The target was an antibiotic biosynthesis monooxygenase from Tannerellaceae, or possibly one domain of it, with this sequence: MTSCNGNAQPAEQTETKEAPAPKKEKKTIVCRAVVKDGQQAAFTEVAHKLVEATRQEPGNVSYNLYQSPFDSTMFIFYEEYKDEAAFNAHANSEHFKAFSSAIPDMLAEELNIEQF

The starting binder was a 68-residue miniprotein: MSDENPPKRIRGTVRPETEIDENGNIVPVLIASAEIEGDPDDDDIISMLNFFRTFISIMLAALRKKAQ

The two are predicted to dock like this:
């Protein structure tokens, strides 16, 4: 990432190399959920809406939901956002609010949420 | 040496529960915890605390509506 033209002198210089992006600017979130037995389909239905809408956010890098093949009540969301502003936009979105309203009665155990 | 910087982690848990209030009513509550390890940037801490606040507020409101 260098100047567009051979660098001349003082008339109009904008020559700075881009610093490498700090590692911590991307936000990685892992959310682990265990749902009540019998609630898996209901949870997946509301979670699918969350996944679809989140992937449309300009700042979302990835958003995936995984279900354990050995225990269908266990789910992990793996989420990546470009930066803090992107994560904040997600946290305040209508689709996150809708999901958050729908799930409390479906949970068998505490939600576990980690930021990396 | 990479070992001089402890790992940065922000973790939280949220669990819905019920309690009995002063009038004997069963009311919803949330039990939450947060742990901050290493020295995350203030921006990371603030964004995660705001996230937990929002998540907790919405979940509690939904639980209270169902309890009515």
């Amino acid at each position: 990432m260098t100047s567009c033209n051979g660098n001349a002198q003082p008339a109009e210089q904008t020559e700075t190399k881009e610093a490498p992006a700090p590692k911590k600017e991307k936000k990685t979130i892992v959310c682990r959920a265990v749902v009540k037995d019998g609630q898996q389909a209901a949870f997946t239905e509301v979670a699918h809406k969350l996944v679809e809408a989140t992937r449309q956010e300009p700042g979302n890098v990835s958003y995936n939901l995984y279900q354990s093949p050995f225990d269908s009540t266990m789910f992990i969301f793996y989420e990546e956002y470009k930066d803090e502003a992107a994560f904040n936009a997600h946290a305040n979105s209508e689709h996150f609010k809708a999901f958050s309203s729908a799930i409390p009665d479906m949970l068998a155990e505490e939600l576990n949420i980690e930021q990396f | 040496m990479s070992d001089e910087n402890p790992p940065k982690r922000i973790r939280g848990t949220v669990r819905p529960e019920t309690e009995i209030d002063e009038n004997g009513n069963i009311v919803p509550v949330l039990i939450a915890s947060a742990e901050i390890e290493g020295d995350p940037d203030d921006d990371d801490i603030i964004s995660m605390l705001n996230f937990f606040r929002t998540f907790i507020s919405i979940m509690l409101a939904a639980l209270r509506k169902k309890a009515q």

The site combined the target's last strand, around L111 to Q115, with a neighbouring helical surface bearing F87, A91 and F96. The binder laid its first strand along that edge, making backbone hydrogen bonds from I10, G12 and V14 to target Q115, I113 and L111. Its helix covered the hydrophobic surface alongside, with salt bridges around the rim. All structures and binding effects described here were computed, and none was measured. Each design was compared with the parent sequence, meaning the best one up to that point.

The first design made the change R15Q on the binder strand, where the arginine lay against target E110 and formed a salt bridge with it. It came out far behind in the prediction and was dropped. The model could not place the variant reliably. Glutamine lacks the charge to pair with glutamate, so the salt bridge probably helped secure this end of the strand.

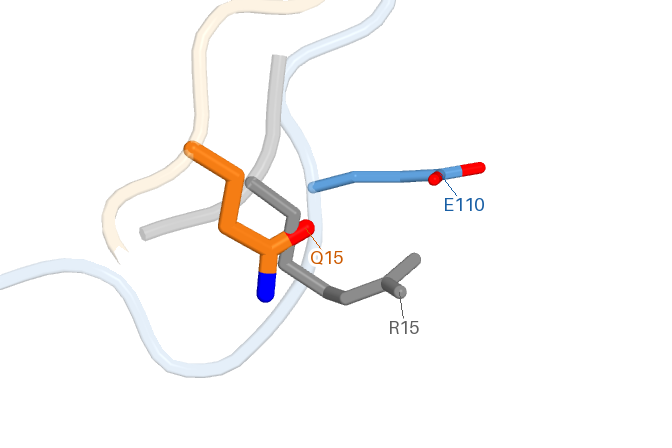
R15Q near target E110, with the variant laid onto the parent's pose, the old side chain in gray, the new one in orange and target residues in blue. These views use one predicted model apiece and draw its polar contacts as dashes; the discussion ignores those that don't recur across predictions.

F55I+I58H altered the binder helix. F55 had touched target F96, S100, I103, L111 and I113, and I58 had rested against K97, S100 and S101. By the model this design was more likely to bind, and it became the parent sequence. I55 touched only target F96, H58 kept K97 and S100, and binder M59 shifted from S100 to I103. With contacts lost overall, the gain is hard to explain. A smaller residue at 55 may have eased crowding, or histidine may have suited its polar neighbours.

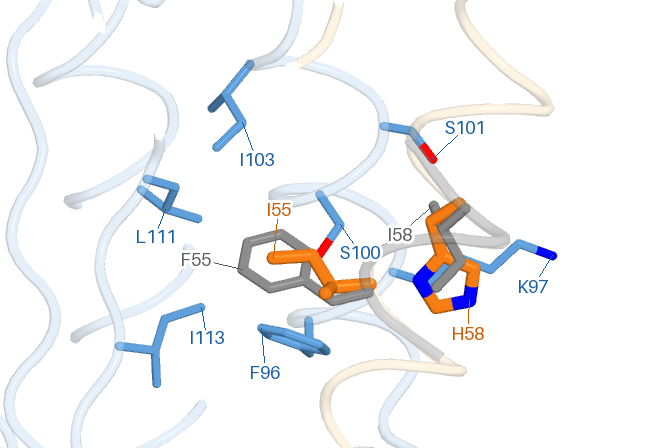
F55I+I58H with target F96, K97, S100, S101, I103, L111 and I113.

Next came S47A+F52Y, also in the helix. In the parent, S47 hydrogen-bonded to target K27 and touched E84 and F87, while F52 met I113. The pair fell far behind in the prediction and was discarded. No dependable binding arrangement emerged. Removing the serine's hydrogen bond and adding a hydroxyl near a hydrophobic residue are both plausible costs.

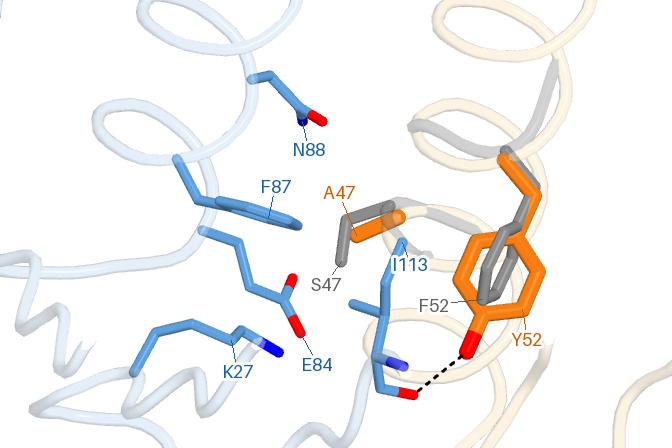
S47A+F52Y with target K27, E84, F87, N88 and I113.

T54I+H58I replaced a threonine beside target F96 and the histidine beside K97 and S100. The model judged this design much less likely to bind, and the parent stayed. Its position on the target was again uncertain. This stretch may prefer polar side chains, although the starting binder had accommodated I58, so the extra bulk at 54 or the combination could be responsible.

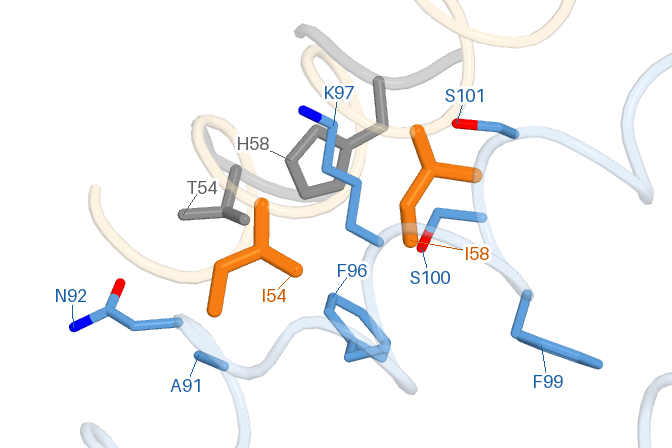
T54I+H58I laid onto the parent's pose, with target A91, N92, F96, K97, F99, S100 and S101.

D41Q+H58K combined a binder loop position that had no lasting target contact with another replacement of the histidine against target K97 and S100. The prediction was essentially level, so neither change was kept. Q41 remained out of contact, K58 touched the same two residues, and binder T54 picked up target K97. Position 58 apparently could take a polar side chain other than histidine, even a positive one beside a target lysine.

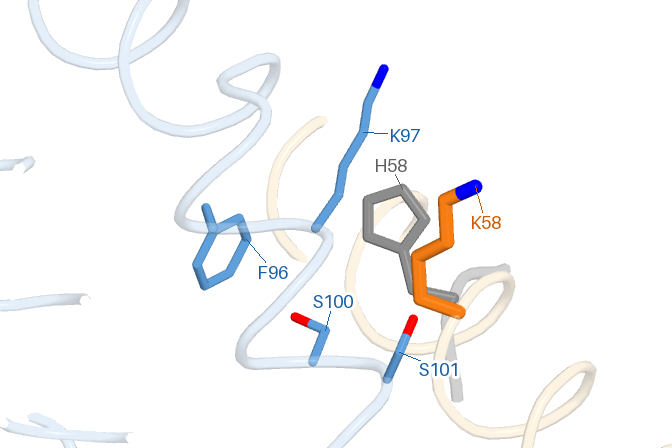
H58K with target F96, K97, S100 and S101.

G12M+F52M changed two binder residues facing target I113, which G12 held through a backbone hydrogen bond and F52 touched from the helix. This design came out ahead in the prediction and took over as the parent sequence. M12 kept the backbone bond and added side-chain contact with I113, while M52 had no persistent contact. Binder M48 also regained target I29, and H58 formed a hydrogen bond to S100. The strand may have taken over the job of covering I113 from the helix, though neither change was tested alone.

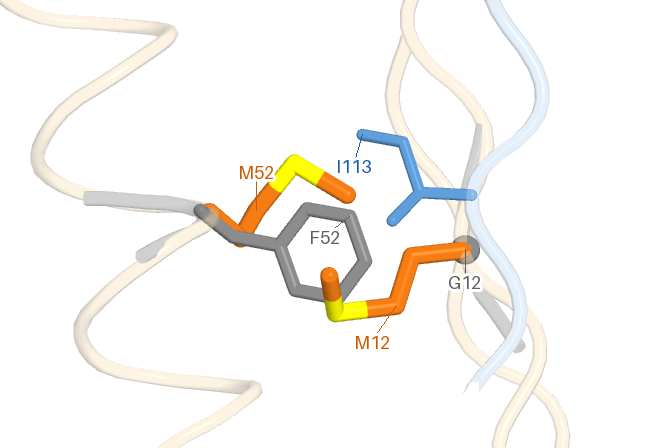
G12M+F52M with target I113.

I10V shortened a strand residue that met target Q115 through both its backbone and its side chain. The variant was less likely to bind, by the model, and was set aside. Valine preserved the backbone bond but lost the side-chain contact, and binder D44 lost its own hydrogen bond to Q115. Isoleucine's extra carbon probably helped hold this corner together.

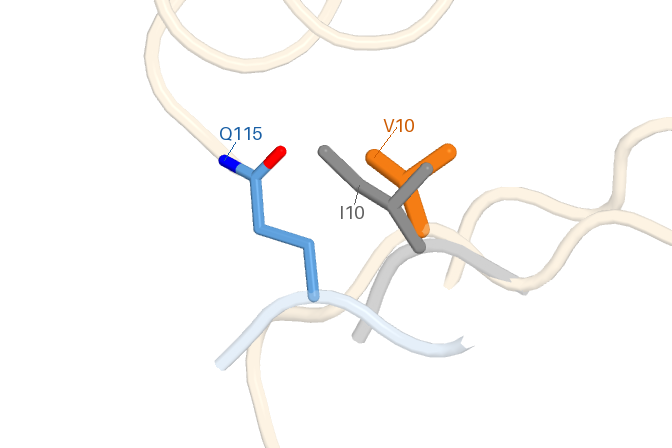
I10V with target Q115.

D44H+L63K changed opposite ends of the helix's contact surface. D44 had a salt bridge to target K27 and a hydrogen bond to Q115, and L63 rested on P104. The prediction put the pair far behind, leaving the parent in place. H44 hydrogen-bonded to target E84 and still touched Q115, while K63 kept P104 and gained a salt bridge to D105. However, both D44 and S47 had now given up their bonds to target K27, a loss that may have outweighed the new interactions.

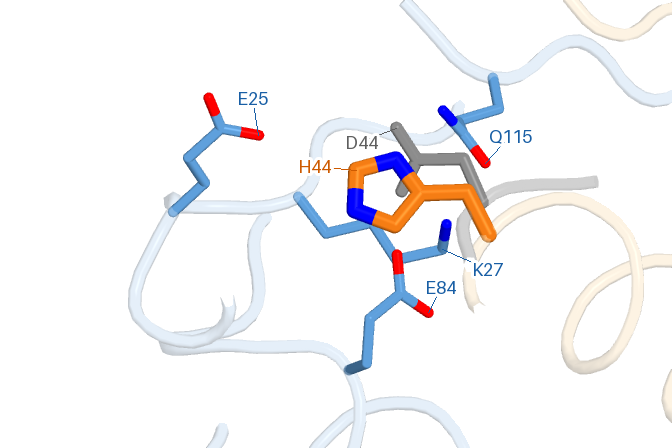
D44H with target E25, K27, E84 and Q115.

S57E put a charge at a helix position with no sustained target contact. Predicted binding was about the same, and the serine was retained. The glutamate made no lasting contact either, which probably explains the indifference.

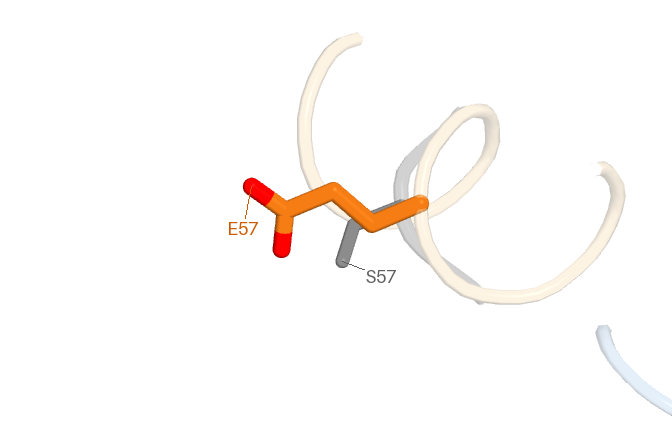
S57E, with no target residue close enough to be drawn.

In R11Q+T54S, the strand arginine had lain against target E114, and the helix threonine had only grazed A91, N92 and F96. The design drew level with the parent in the prediction and was not adopted. Q11 kept E114 and hydrogen-bonded to target N112, and S54 bonded to the backbone of A91. Meanwhile, binder H58 lost its bond to S100 and I10 its side-chain contact with Q115, so gains and losses may have cancelled.

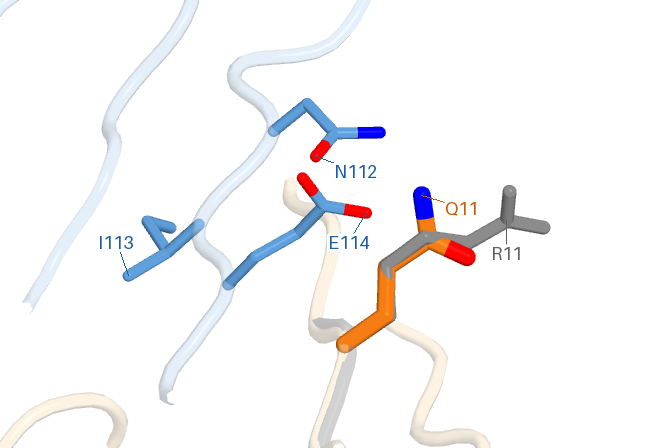
R11Q with target N112, I113 and E114.

R11N replaced the same arginine beside target E114, this time alone. By the model, binding became much less likely, and the change was rejected. The complex had no well-defined arrangement. Since glutamine had been tolerated alongside T54S, charge alone is an unlikely explanation. Asparagine may be too short to reach across to the target strand, and it is also generally less comfortable in a sheet.

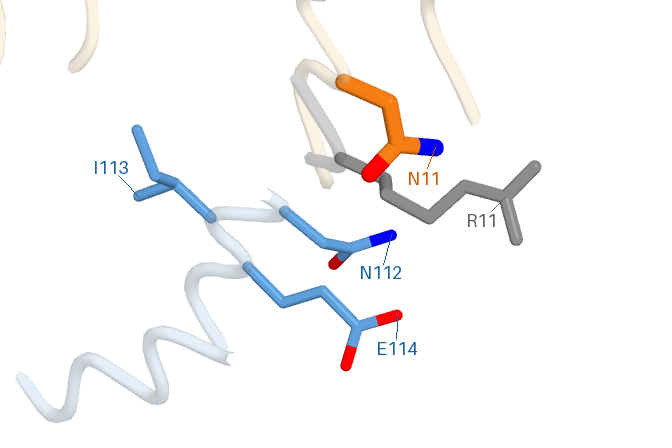
R11N laid onto the parent's pose, with target N112, I113 and E114.

R15Q+L63E replaced the arginine paired with target E110 and the leucine on P104. It finished far behind in the prediction and went no further. Q15 touched E110 without a salt bridge, and E63 stayed on P104 but brought its negative charge close to target D105. R15Q had been costly alone in the starting binder, so repulsion at 63 may have added to the damage but is not needed to explain it.

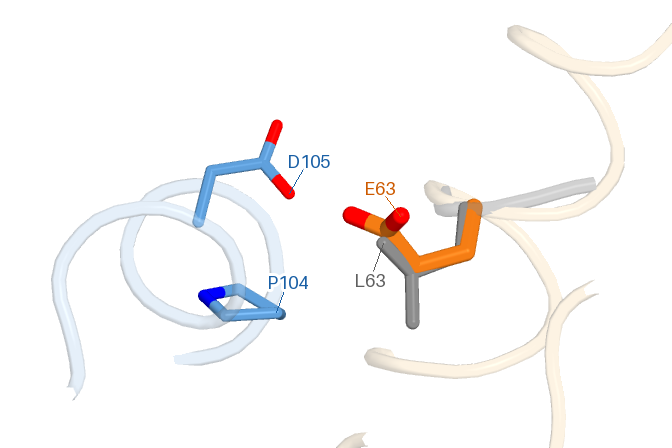
L63E with target P104 and D105, with the parent binder laid onto the variant's pose.

V14Y+M59I changed the strand residue whose backbone bonded to target L111 and the helix residue touching I103 and P104. This combination was much less likely to bind, according to the model, and was not kept. Y14 held the backbone bond and added contacts with target L111 and I113, whereas I59 kept P104 but lost I103. The ring may have crowded the space between strand and helix, or the branched isoleucine may have lacked methionine's reach.

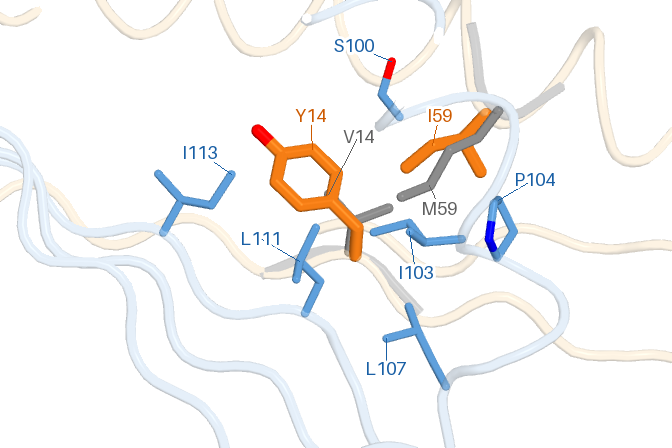
V14Y+M59I with target S100, I103, P104, L107, L111 and I113.

L63G removed the helix side chain resting on target P104. It came out behind in the prediction, so the leucine stayed. Glycine made no stable contact with the target. The cost probably reflects lost hydrophobic cover on the proline, perhaps together with glycine's tendency to loosen a helix.

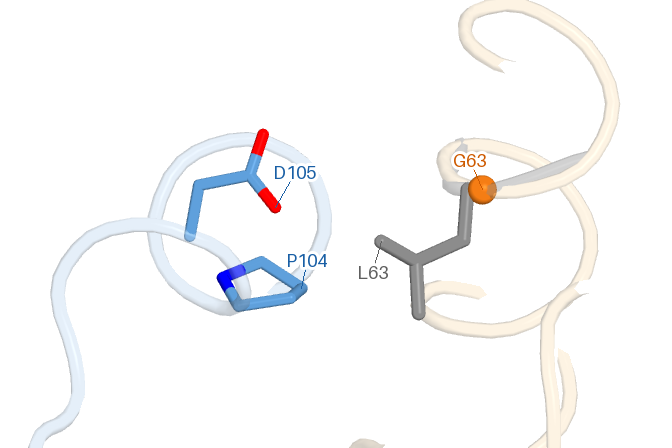
L63G with target P104 and D105.

K8M+F51Y paired a loop lysine that only brushed target Q115 and F116 with the helix phenylalanine seated among F87, A91, F96 and I113. The model found little to choose between this design and the parent, which was retained. M8 remained peripheral, Y51 kept the same neighbours, and binder S47 gained contact with target F87. The pocket seemed to accept either aromatic ring, with no evident benefit from the hydroxyl.

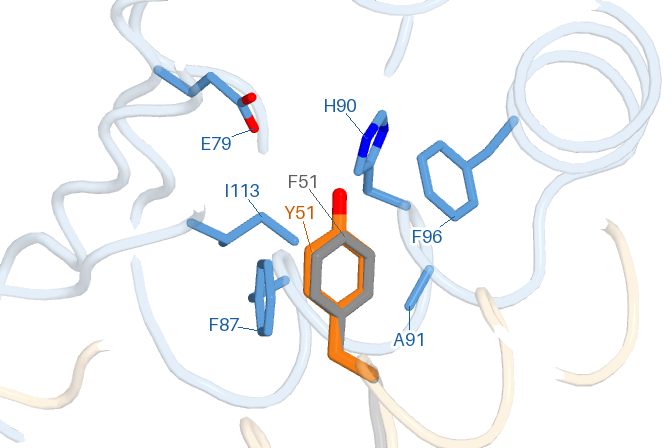
F51Y with target E79, F87, H90, A91, F96 and I113.

M12I altered the strand residue that met target I113 through both backbone and side chain. It came out ahead in the prediction and became the parent sequence. I12 preserved both interactions, and binder M48 now reached I113 too. Isoleucine's branched shape favours strands, and it may have steadied the pairing while letting the helix settle closer.

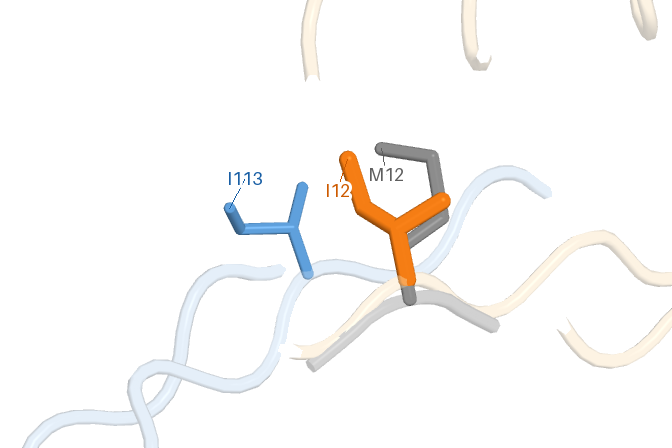
M12I with target I113.

That design was the best overall, carrying G12I+F52M+F55I+I58H relative to the start. The model considered it far more likely to bind than the starting binder and predicted its interface with confidence.

Its sequence was: MSDENPPKRIRITVRPETEIDENGNIVPVLIASAEIEGDPDDDDIISMLNFMRTIISHMLAALRKKAQ

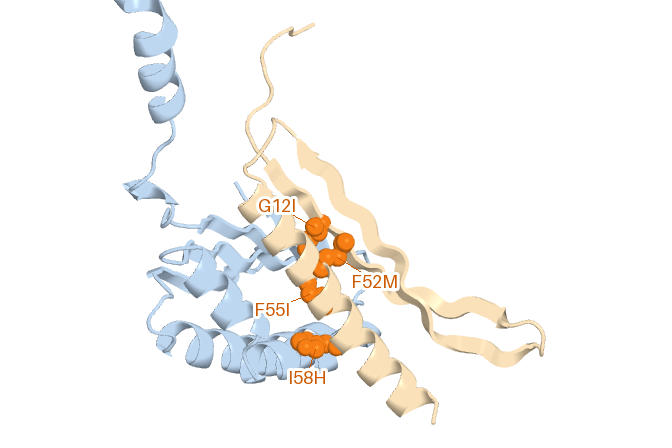
The final complex, with the target in pale blue, the binder in pale orange and side chains that differ from the start as orange spheres.

For this target, the predictions favored a strand paired through binder positions 10, 12 and 14 to target Q115, I113 and L111. Isoleucine did best among the residues tried at 10 and 12. Position 11 suited a long polar side chain, arginine or glutamine, and position 15 suited arginine facing target E110.

On the binder helix, the favored design covered the hydrophobic patch around target F87, F96 and I113 with M48, an aromatic ring at 51 and the smaller I55, while M59 and L63 covered I103 and P104. Its rim was polar, with D44 facing target K27, histidine or lysine at 58 beside K97 and S100, and K66 facing D105.

The predictions argued against glutamine at binder position 15, asparagine at 11, valine at 10 and glycine at 63. Evidence from paired changes also cautioned, less firmly, against giving up the bonds to target K27, adding bulk at binder position 14, putting isoleucine at both 54 and 58, or placing an acid beside target D105. Extra contacts alone did not reliably improve predicted binding.